The target is a type II secretion system protein from an unclassified Acaryochloris, possibly a single domain of it.

Target sequence: MSWLNQKKVDDALAKIEGAIKETQREAIKRSRDCTVTIPKGIDQTLTGNCLVTGNRTIEDVTIYYSYSTTPRNISFDFKGLNTPPGTTLWVSIPNSGVKPKCLAISTGIGLMRTGNYDLGAGECIRP

Starting minibinder: MKKEKFKLSKKEKSQVNHLGFDVFVLVRKEGIKDVQKAVDEVLEKNKDKISDEAMKALRYFLKTIKLPKKQDEFFKKVEKFLKENVN

In silico complex, binder last:
């Protein structure tokens, strides 16, 4: 049973990663600033000015990040550089036993990494 | 919020937020009717990962609010709690 929930979590993170990478790629291609908005919570829709195929919905999986109630905006300039601040987010399914998955984006060059989120340590740990 | 105060690390504040929202999802999306039962389930599954102080803070928070129906209202309430009732 947790295998299916783990797949949902993994697929949700992949969708988020794809939207972020598309936003970066489109900023370079279009020579303009691009932003993707990633709301905290469950059943959230990713929006952005450069999502070519439109909005993306993350169903059944929760999106977490800092204490802020403001949706996380992740922006790239025409060089593909991530404008501050950097972002760490993670996804999970409550009370399911899944391993939460996370991604982190550094400010500047926009180096993005994924991993397993360690709730005890409060960190995105590379696999 | 009442003036009960908790001393939580930055990590523990994040855990209160995360696990509090897990309770919200169990009640509002999964249909568990008893909020206290949902609190007990979330805390039992995570007891080896959080401190007693963080558990006390989360129980106090969820006991002192009326659980909102909308998730953005839930996030506003937990943010206020962490600002007002935590070091």
């Amino acid at each position: 049973m947790s295998w299916l929930n783990q797949k949902k979590v993994d697929d949700a993170l992949a969708k988020i990663e794809g939207a972020i990478k598309e936003t970066q790629r489109e900023a370079i291609k279009r020579s303009r600033d691009c932003t993707v908005t990633i709301p905290k919570g469950i059943d959230q829709t990713l929006t952005g000015n450069c999502l070519v195929t439109g909005n993306r919905t993350i169903e059944d999986v929760t999106i977490y990040y800092s204490y802020s109630t403001t949706p996380r905006n992740i922006s790239f300039d025409f060089k593909g550089l991530n404008t501050p601040p950097g972002t760490t987010l993670w996804v999970s399914i409550p009370n399911s036993g899944v391993k939460p998955k996370c991604l982190a984006i550094s400010t500047g060059i926009g180096l993005m990494r994924t991993g397993n989120y360690d709730l005890g340590a409060g960190e995105c740990i590379r696999p | 919020m009442k003036k009960e105060k908790f001393k939580l690390s930055k990590k523990e504040k994040s855990q209160v937020n995360h696990l509090g929202f897990d309770v919200f999802v169990l009640v509002r999306k999964e249909g568990i009717k008893d909020v206290q039962k949902a609190v007990d389930e979330v805390l039992e599954k995570n007891k080896d990962k959080i401190s007693d102080e963080a558990m006390k803070a989360l129980r106090y928070f969820l006991k002192t609010i009326k659980l909102p129906k909308k998730q953005d209202e839930f996030f506003k309430k937990v943010e206020k709690f962490l600002k007002e009732n935590v070091n």

All structures and outcomes here are computed predictions, and none has been checked by experiment.

The first variant is D22→P/V25→Q/L26→F, all in binder helix 1. In the starting design, which serves as the template, D22 hydrogen-bonds to the target's Y64 and lies against its P94. V25 touches target I42 and P94, and L26 touches target N95. The combination is predicted to be damaging and is dropped. No reliable placement emerges for the binder. Proline may disrupt the helix, but its effect cannot be separated from the other two mutations.

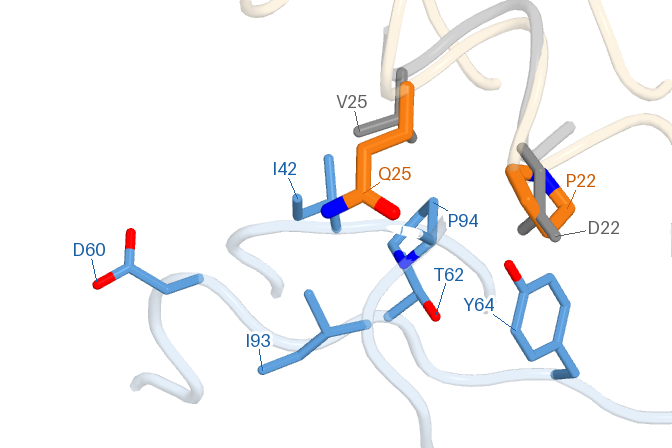
V25→Q and D22→P laid onto the template's pose near target I42, Y64 and P94, with old side chains gray, new ones orange and target residues blue. Each close-up shows one of several predicted models, with close polar atoms joined by dashes; the text follows the consensus of the predictions, so the two can differ.

K49→Q changes a binder loop residue that only grazes the target's G120. The variant comes out ahead in the prediction and becomes the template. Q49 rests against G120 and hydrogen-bonds to its backbone. Glycine leaves the main chain accessible, and a neutral amide probably suits it better than a long, charged lysine.

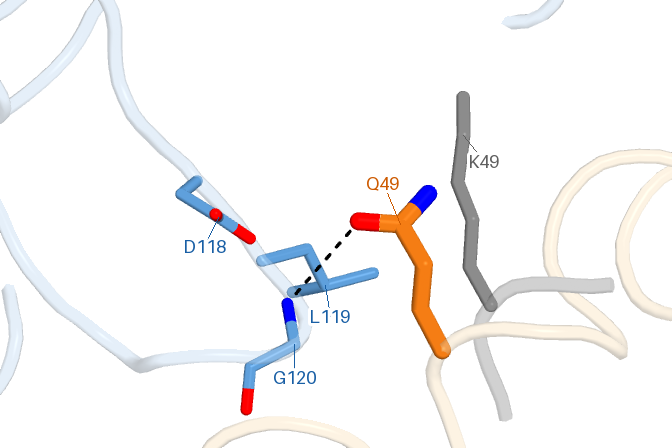
K49→Q beside target D118, L119 and G120.

H18→Y alters a helix 1 residue that sits against the target's Y64 and W90 and, in this template, hydrogen-bonds to the backbone of target Y65. The mutation is predicted to diminish binding and is not kept. Y18 touches both aromatic rings and reaches target L119, but the hydrogen bond is gone, and binder Q15 and L19 no longer pack against L119. The larger ring may be displacing its neighbors.

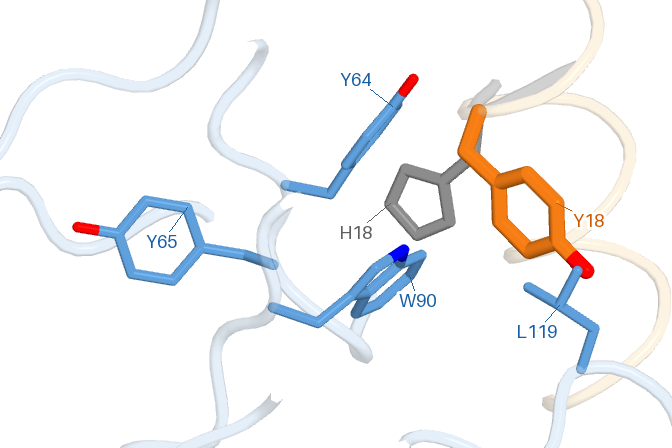
H18→Y among target Y64, Y65, W90 and L119.

D22→N removes the charge from the binder residue that bonds to target Y64 and touches P94. This variant is expected to be a much stronger binder, and it is the new template. N22 gives up the Y64 bond, lies against target P94 and N95, and hydrogen-bonds to N95 through its own backbone. Other contacts rearrange: binder S14 gains target W90 and Y117, and F21 gains P94, while the K11 bond to target G120 and the contacts of F21 with G41 and V25 with I42 disappear. A neutral side chain of the same size is probably easier to bury against this uncharged stretch of loop.

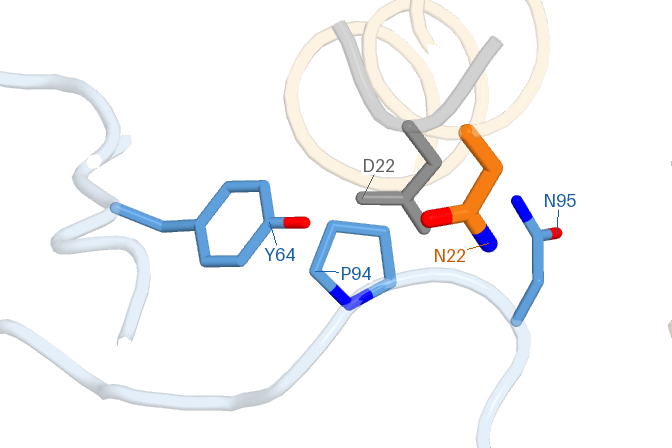
D22→N next to target Y64, P94 and N95.

F75→D, in binder helix 4, replaces a ring that lies over the target's K40 and G41. The change is predicted to be severely damaging, so F75 stays. The model no longer finds a dependable binding position. Although aspartate could in principle pair with the lysine, the likelier need here is a broad nonpolar face to cover the glycine and the lysine's carbon chain.

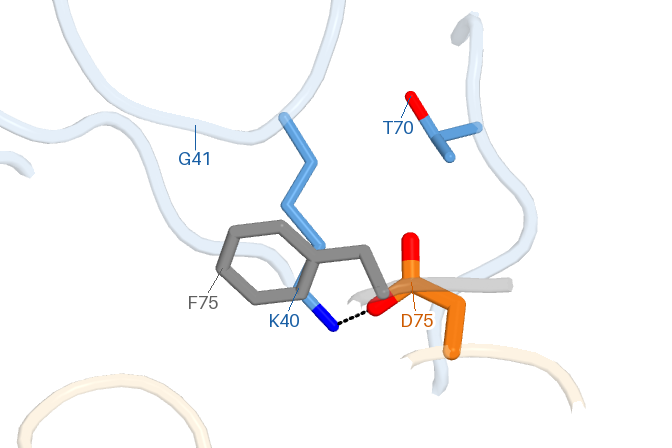
F75→D near target K40, G41 and T70.

S14→G/F21→Y/E79→D spans both helices. In helix 1, S14 touches target W90 and hydrogen-bonds to Y117, and F21 contacts target I42, T62, Y64 and P94. In helix 4, E79 rests on target S68 and T70. Together the mutations are predicted to boost binding, and all three enter the template. G14 makes only glancing contacts, and Y21 keeps the old partners except I42. D79 still touches S68, forms a salt bridge with target K40, and hydrogen-bonds to both the side chain and backbone of T70. Binder K10 also picks up target Y67. The polar network around the shorter acid is a plausible source of the gain, but no variant isolates it.

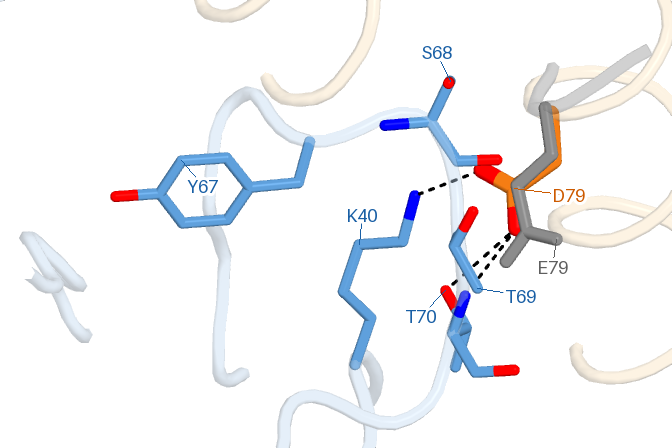
E79→D with target K40, S68 and T70 among the surrounding residues.

In L19→R/Q71→A/F75→L, the original L19 of helix 1 touches target L119. Q71 of helix 4 lies against target G41 and hydrogen-bonds to the backbone of I42, while F75 covers target K40 and G41. The variant falls far behind in the prediction and is discarded. Its position on the target is uncertain. Alanine cannot supply the side-chain hydrogen bond, leucine lacks the flat ring, and arginine brings charge to a nonpolar contact, so any of them could contribute.

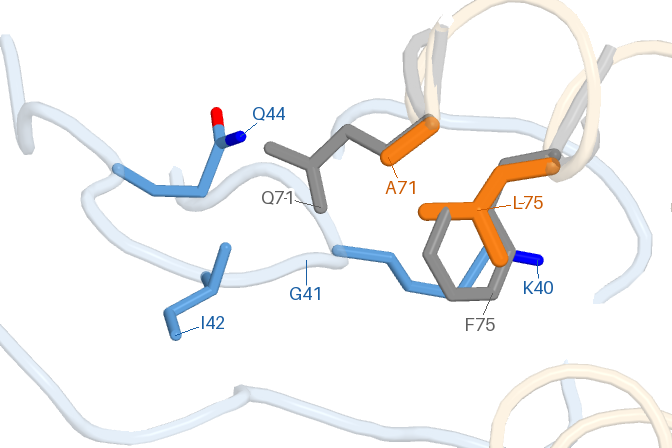
Q71→A and F75→L laid onto the template's pose near target K40, G41 and I42.

K13→W/Y21→V/Q71→I involves K13 of helix 1, which just brushes target S66, Y21, which contacts target T62, Y64 and P94, and Q71, with its bond to the target's I42 backbone. By the score this combination is far inferior, and the template stands. The prediction does not settle on a complex. Losing the ring at 21 and the amide at 71 may undermine two neighboring contacts, though the bulky tryptophan could also matter.

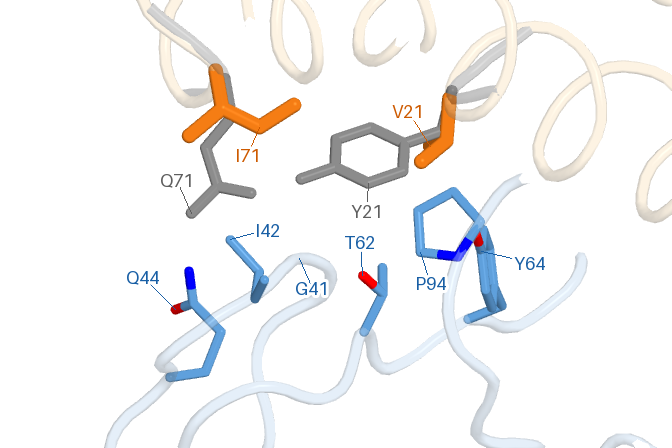
Y21→V and Q71→I laid onto the template's pose near target G41, I42, T62, Y64 and P94.

L19→E/Q71→L/F75→Y returns to the binder residues that meet target L119, G41 with I42, and K40 with G41, respectively. A much weaker binder is expected, and none of the mutations is kept. No trustworthy arrangement is available to inspect. Charge at 19, the missing amide at 71 and the added hydroxyl at 75 are all possible causes.

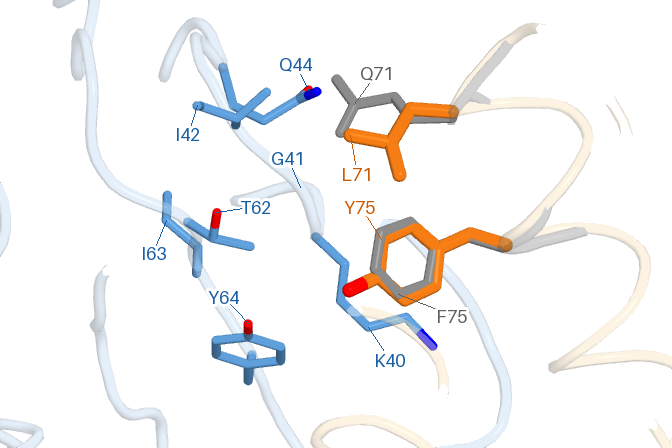
Q71→L and F75→Y laid onto the template's pose near target K40, G41, I42 and Y64.

F75→Y alone adds just a hydroxyl to the ring over target K40 and G41. It is predicted to diminish binding sharply, and phenylalanine is retained. Y75 touches the same two residues, so the contacts do not explain the loss. The site may have no room or bonding partner for a hydroxyl, which would fit a preference for a wholly nonpolar ring.

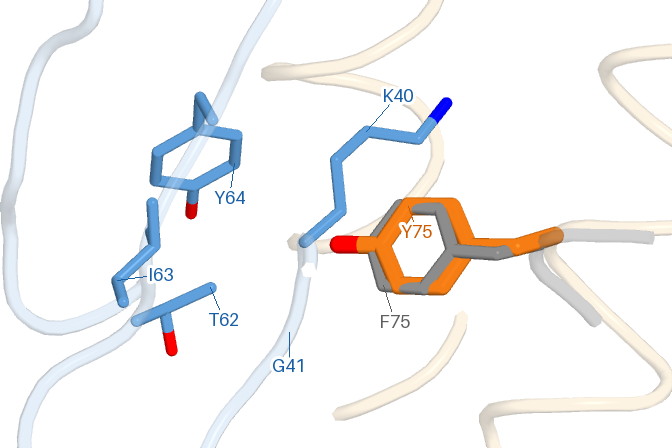
F75→Y near target K40, G41, T62, I63 and Y64.

Y21→L puts a branched aliphatic group in place of the binder ring that meets target T62, Y64 and P94. The variant is inferior by the score and is set aside. The binder shifts, with L21 keeping T62 and Y64 but trading P94 for target K40 and G41. Binder K11 gains target G120 and G122, and N22 bonds to Y64 instead of N95. Binder Q15 loses its bond to G120, and K10 leaves target Y67. An aromatic ring probably holds helix 1 in place by spanning the distance from Y64 to P94.

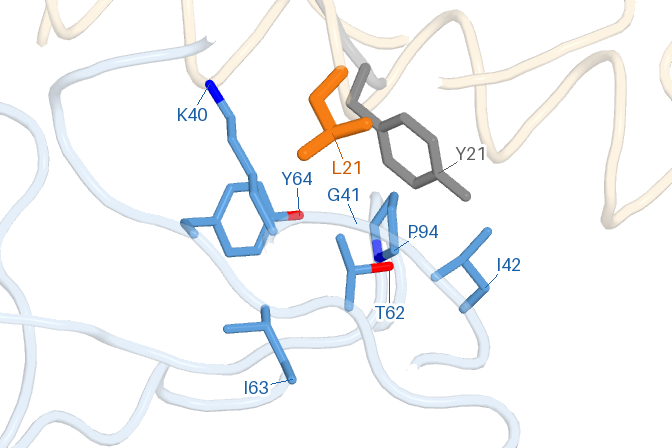
Y21→L amid target K40, G41, T62, Y64 and P94.

N22→I changes the binder residue lying against target P94 and N95, whose backbone bonds to N95. The prediction puts this variant far behind, so N22 remains. There is no credible bound structure. Since isoleucine is also neutral, removing the original charge is apparently not enough, and the site seems to favor a compact polar group over a β-branched hydrophobic one.

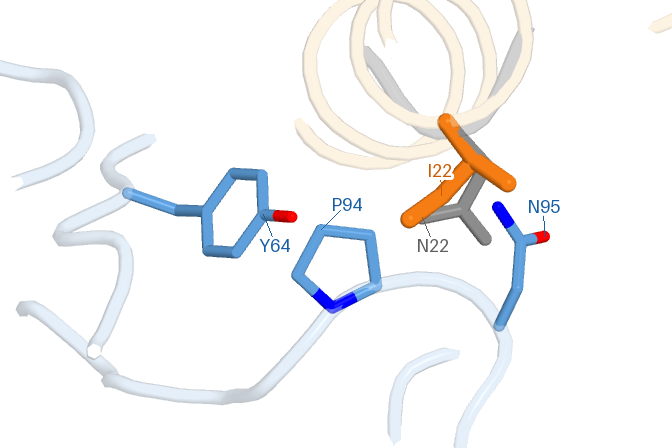
N22→I laid onto the template's pose beside target Y64, P94 and N95.

Y21→L/V25→I/K83→L alters the ring on target T62, Y64 and P94, along with V25, which touches P94, and K83 of helix 4, which touches target S68. The set is predicted to be highly damaging and is not adopted. The binder moves again: L21 holds only T62 and Y64, I25 reaches target I42, T62 and P94, and L83 has no consistent partner. Despite new contacts from binder K11, N22 and K29, Q15 loses both its bonds to the target backbone, and N22 loses its bond to N95. The larger predicted loss than with Y21→L alone suggests that one or both added mutations make matters worse.

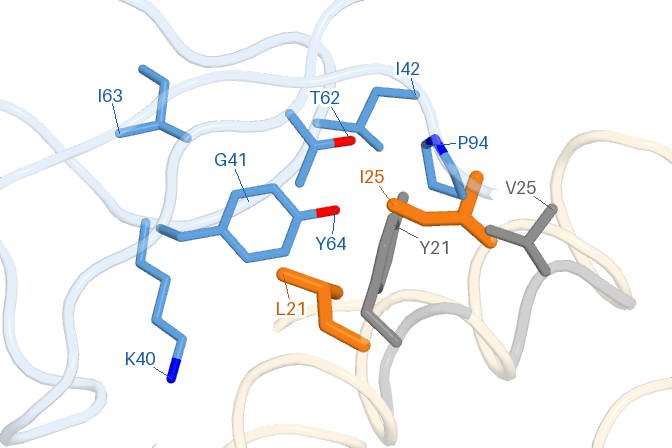
Y21→L and V25→I near target I42, T62, Y64 and P94.

Q15→Y replaces a helix 1 glutamine that lies against target L119 and hydrogen-bonds to the backbones of L119 and G120. This is expected to be a far weaker binder, and the template is unchanged. Y15 touches both residues but bonds to neither. Binder L19 and Q49 lose L119, while K11 gains a bond to G120. Covering this loop apparently cannot substitute for the glutamine's paired bonds.

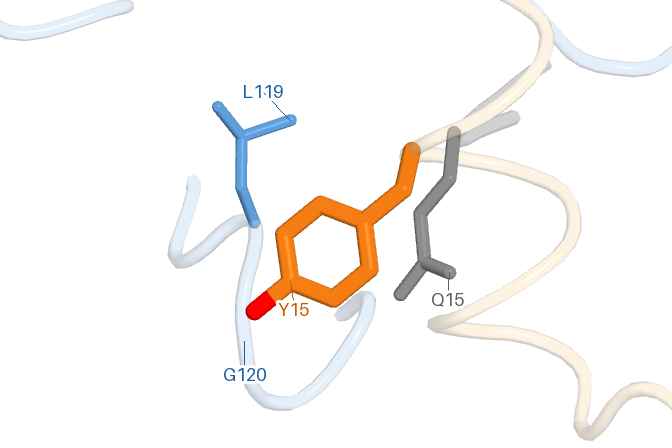
Q15→Y at target L119 and G120.

Q71→R lengthens and charges the binder side chain that touches target G41 and bonds to the I42 backbone. A large drop in binding is predicted, so Q71 stays. R71 preserves the hydrogen bond but rests on I42 instead of G41. The bond alone therefore seems insufficient, and glutamine's size or neutrality probably matters too.

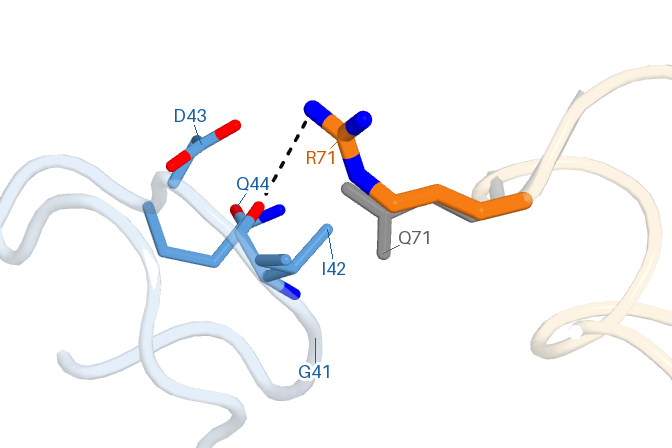
Q71→R beside target G41, I42, D43 and Q44.

H18→W enlarges the binder ring that now sits among target Y64, W90 and L119 and hydrogen-bonds to W90. The variant comes out far behind in the prediction and is dropped. W18 keeps those neighbors and adds target S92, but loses the hydrogen bond. Binder Q15 also loses its bond to G120, although K11 gains one. As with tyrosine, a bigger ring seems to sacrifice histidine's polar contact and disturb Q15.

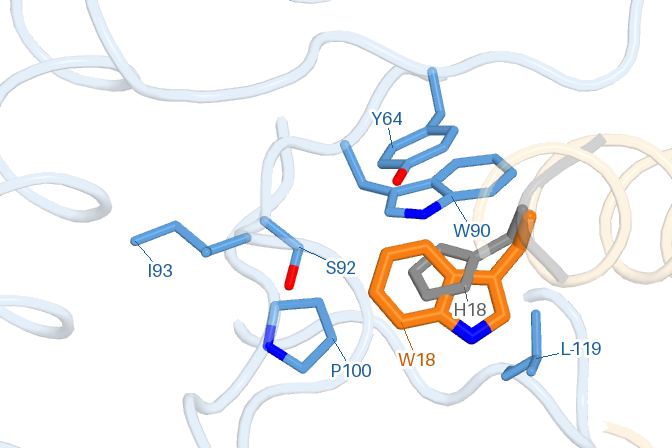
H18→W among target Y64, W90, S92 and L119.

Q15→H offers a different polar group in place of the amide bonded to the target's L119 and G120 backbones. It is predicted to be strongly damaging and is not carried forward. H15 still touches and bonds to L119, but misses G120, and binder L19 loses its contact with L119. The rigid ring probably cannot reach both backbone sites.

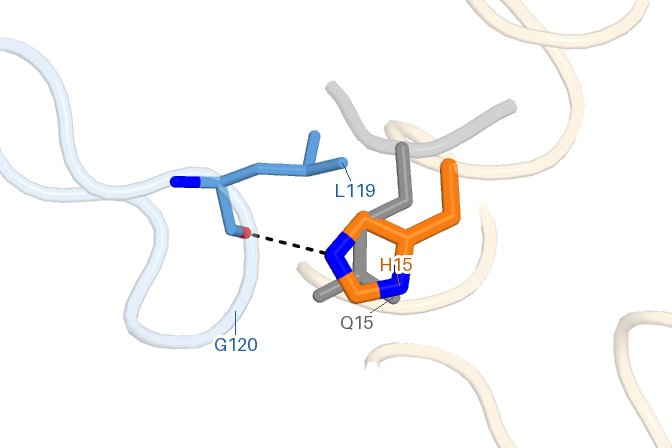
Q15→H at target L119 and G120.

Q15→D shortens and charges that same link to target L119 and G120. The result is far inferior by the score, and glutamine is kept. D15 scarcely reaches L119 and makes neither bond. Binder L19 and Q49 lose L119, and the new contacts of K11 and Q49 around target G120 do not make up for it. All three replacements suggest that this position needs the reach and bonding geometry of glutamine.

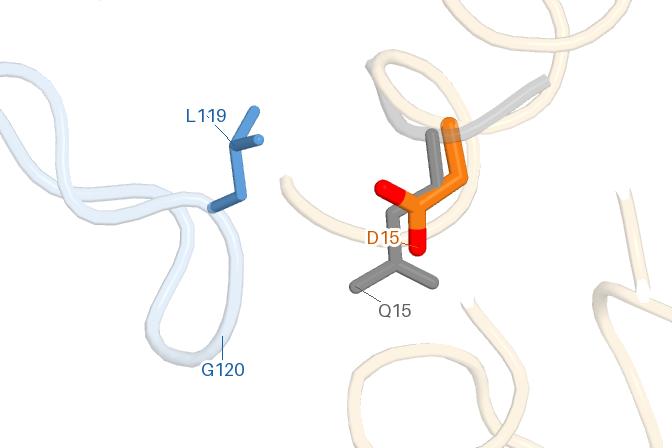
Q15→D at target L119 and G120.

The best design overall carries S14→G/F21→Y/D22→N/K49→Q/E79→D. It is expected to be a much stronger binder than the starting design, and its interface is predicted with confidence.

Final minibinder: MKKEKFKLSKKEKGQVNHLGYNVFVLVRKEGIKDVQKAVDEVLEKNKDQISDEAMKALRYFLKTIKLPKKQDEFFKKVDKFLKENVN

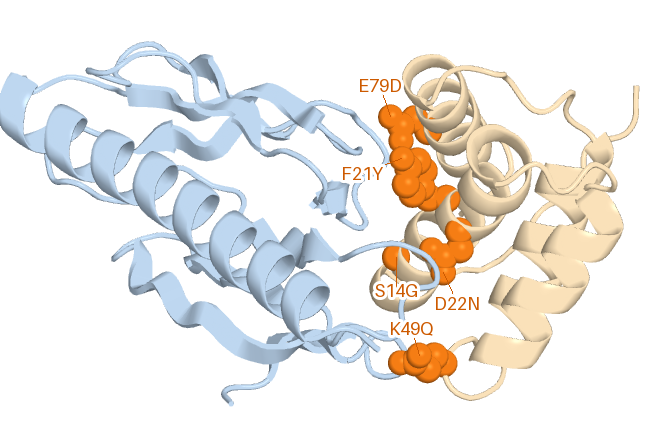
The whole final complex, with the target pale blue, the binder pale orange and side chains that differ from the start shown as orange spheres.

The predictions favor a binder that combines closely fitted rings with neutral hydrogen-bonding groups. On helix 1, they favor glutamine at 15 for the target's L119 and G120 backbone, histidine at 18 among target Y64, W90 and L119, an aromatic ring at 21 across target T62, Y64 and P94, and asparagine at 22 against target P94 and N95. Glutamine is also preferred to lysine at loop position 49, beside target L119 and G120.

On helix 4, the preferred residues are glutamine at 71 for target G41 and the I42 backbone, and phenylalanine at 75 over target K40 and G41. Aspartate at 79 is modelled to link target K40 and T70, though its support comes only from a combined variant, as does that for G14, for tyrosine over phenylalanine at 21, and for keeping L19.

The predictions argue against larger rings at 18, aliphatic residues at 21, charge or β-branching at 22, a hydroxyl or acid at 75, and every tested replacement of Q15 or Q71. Reaching additional target residues is not expected to help when it costs the hydrogen bonds that position helix 1.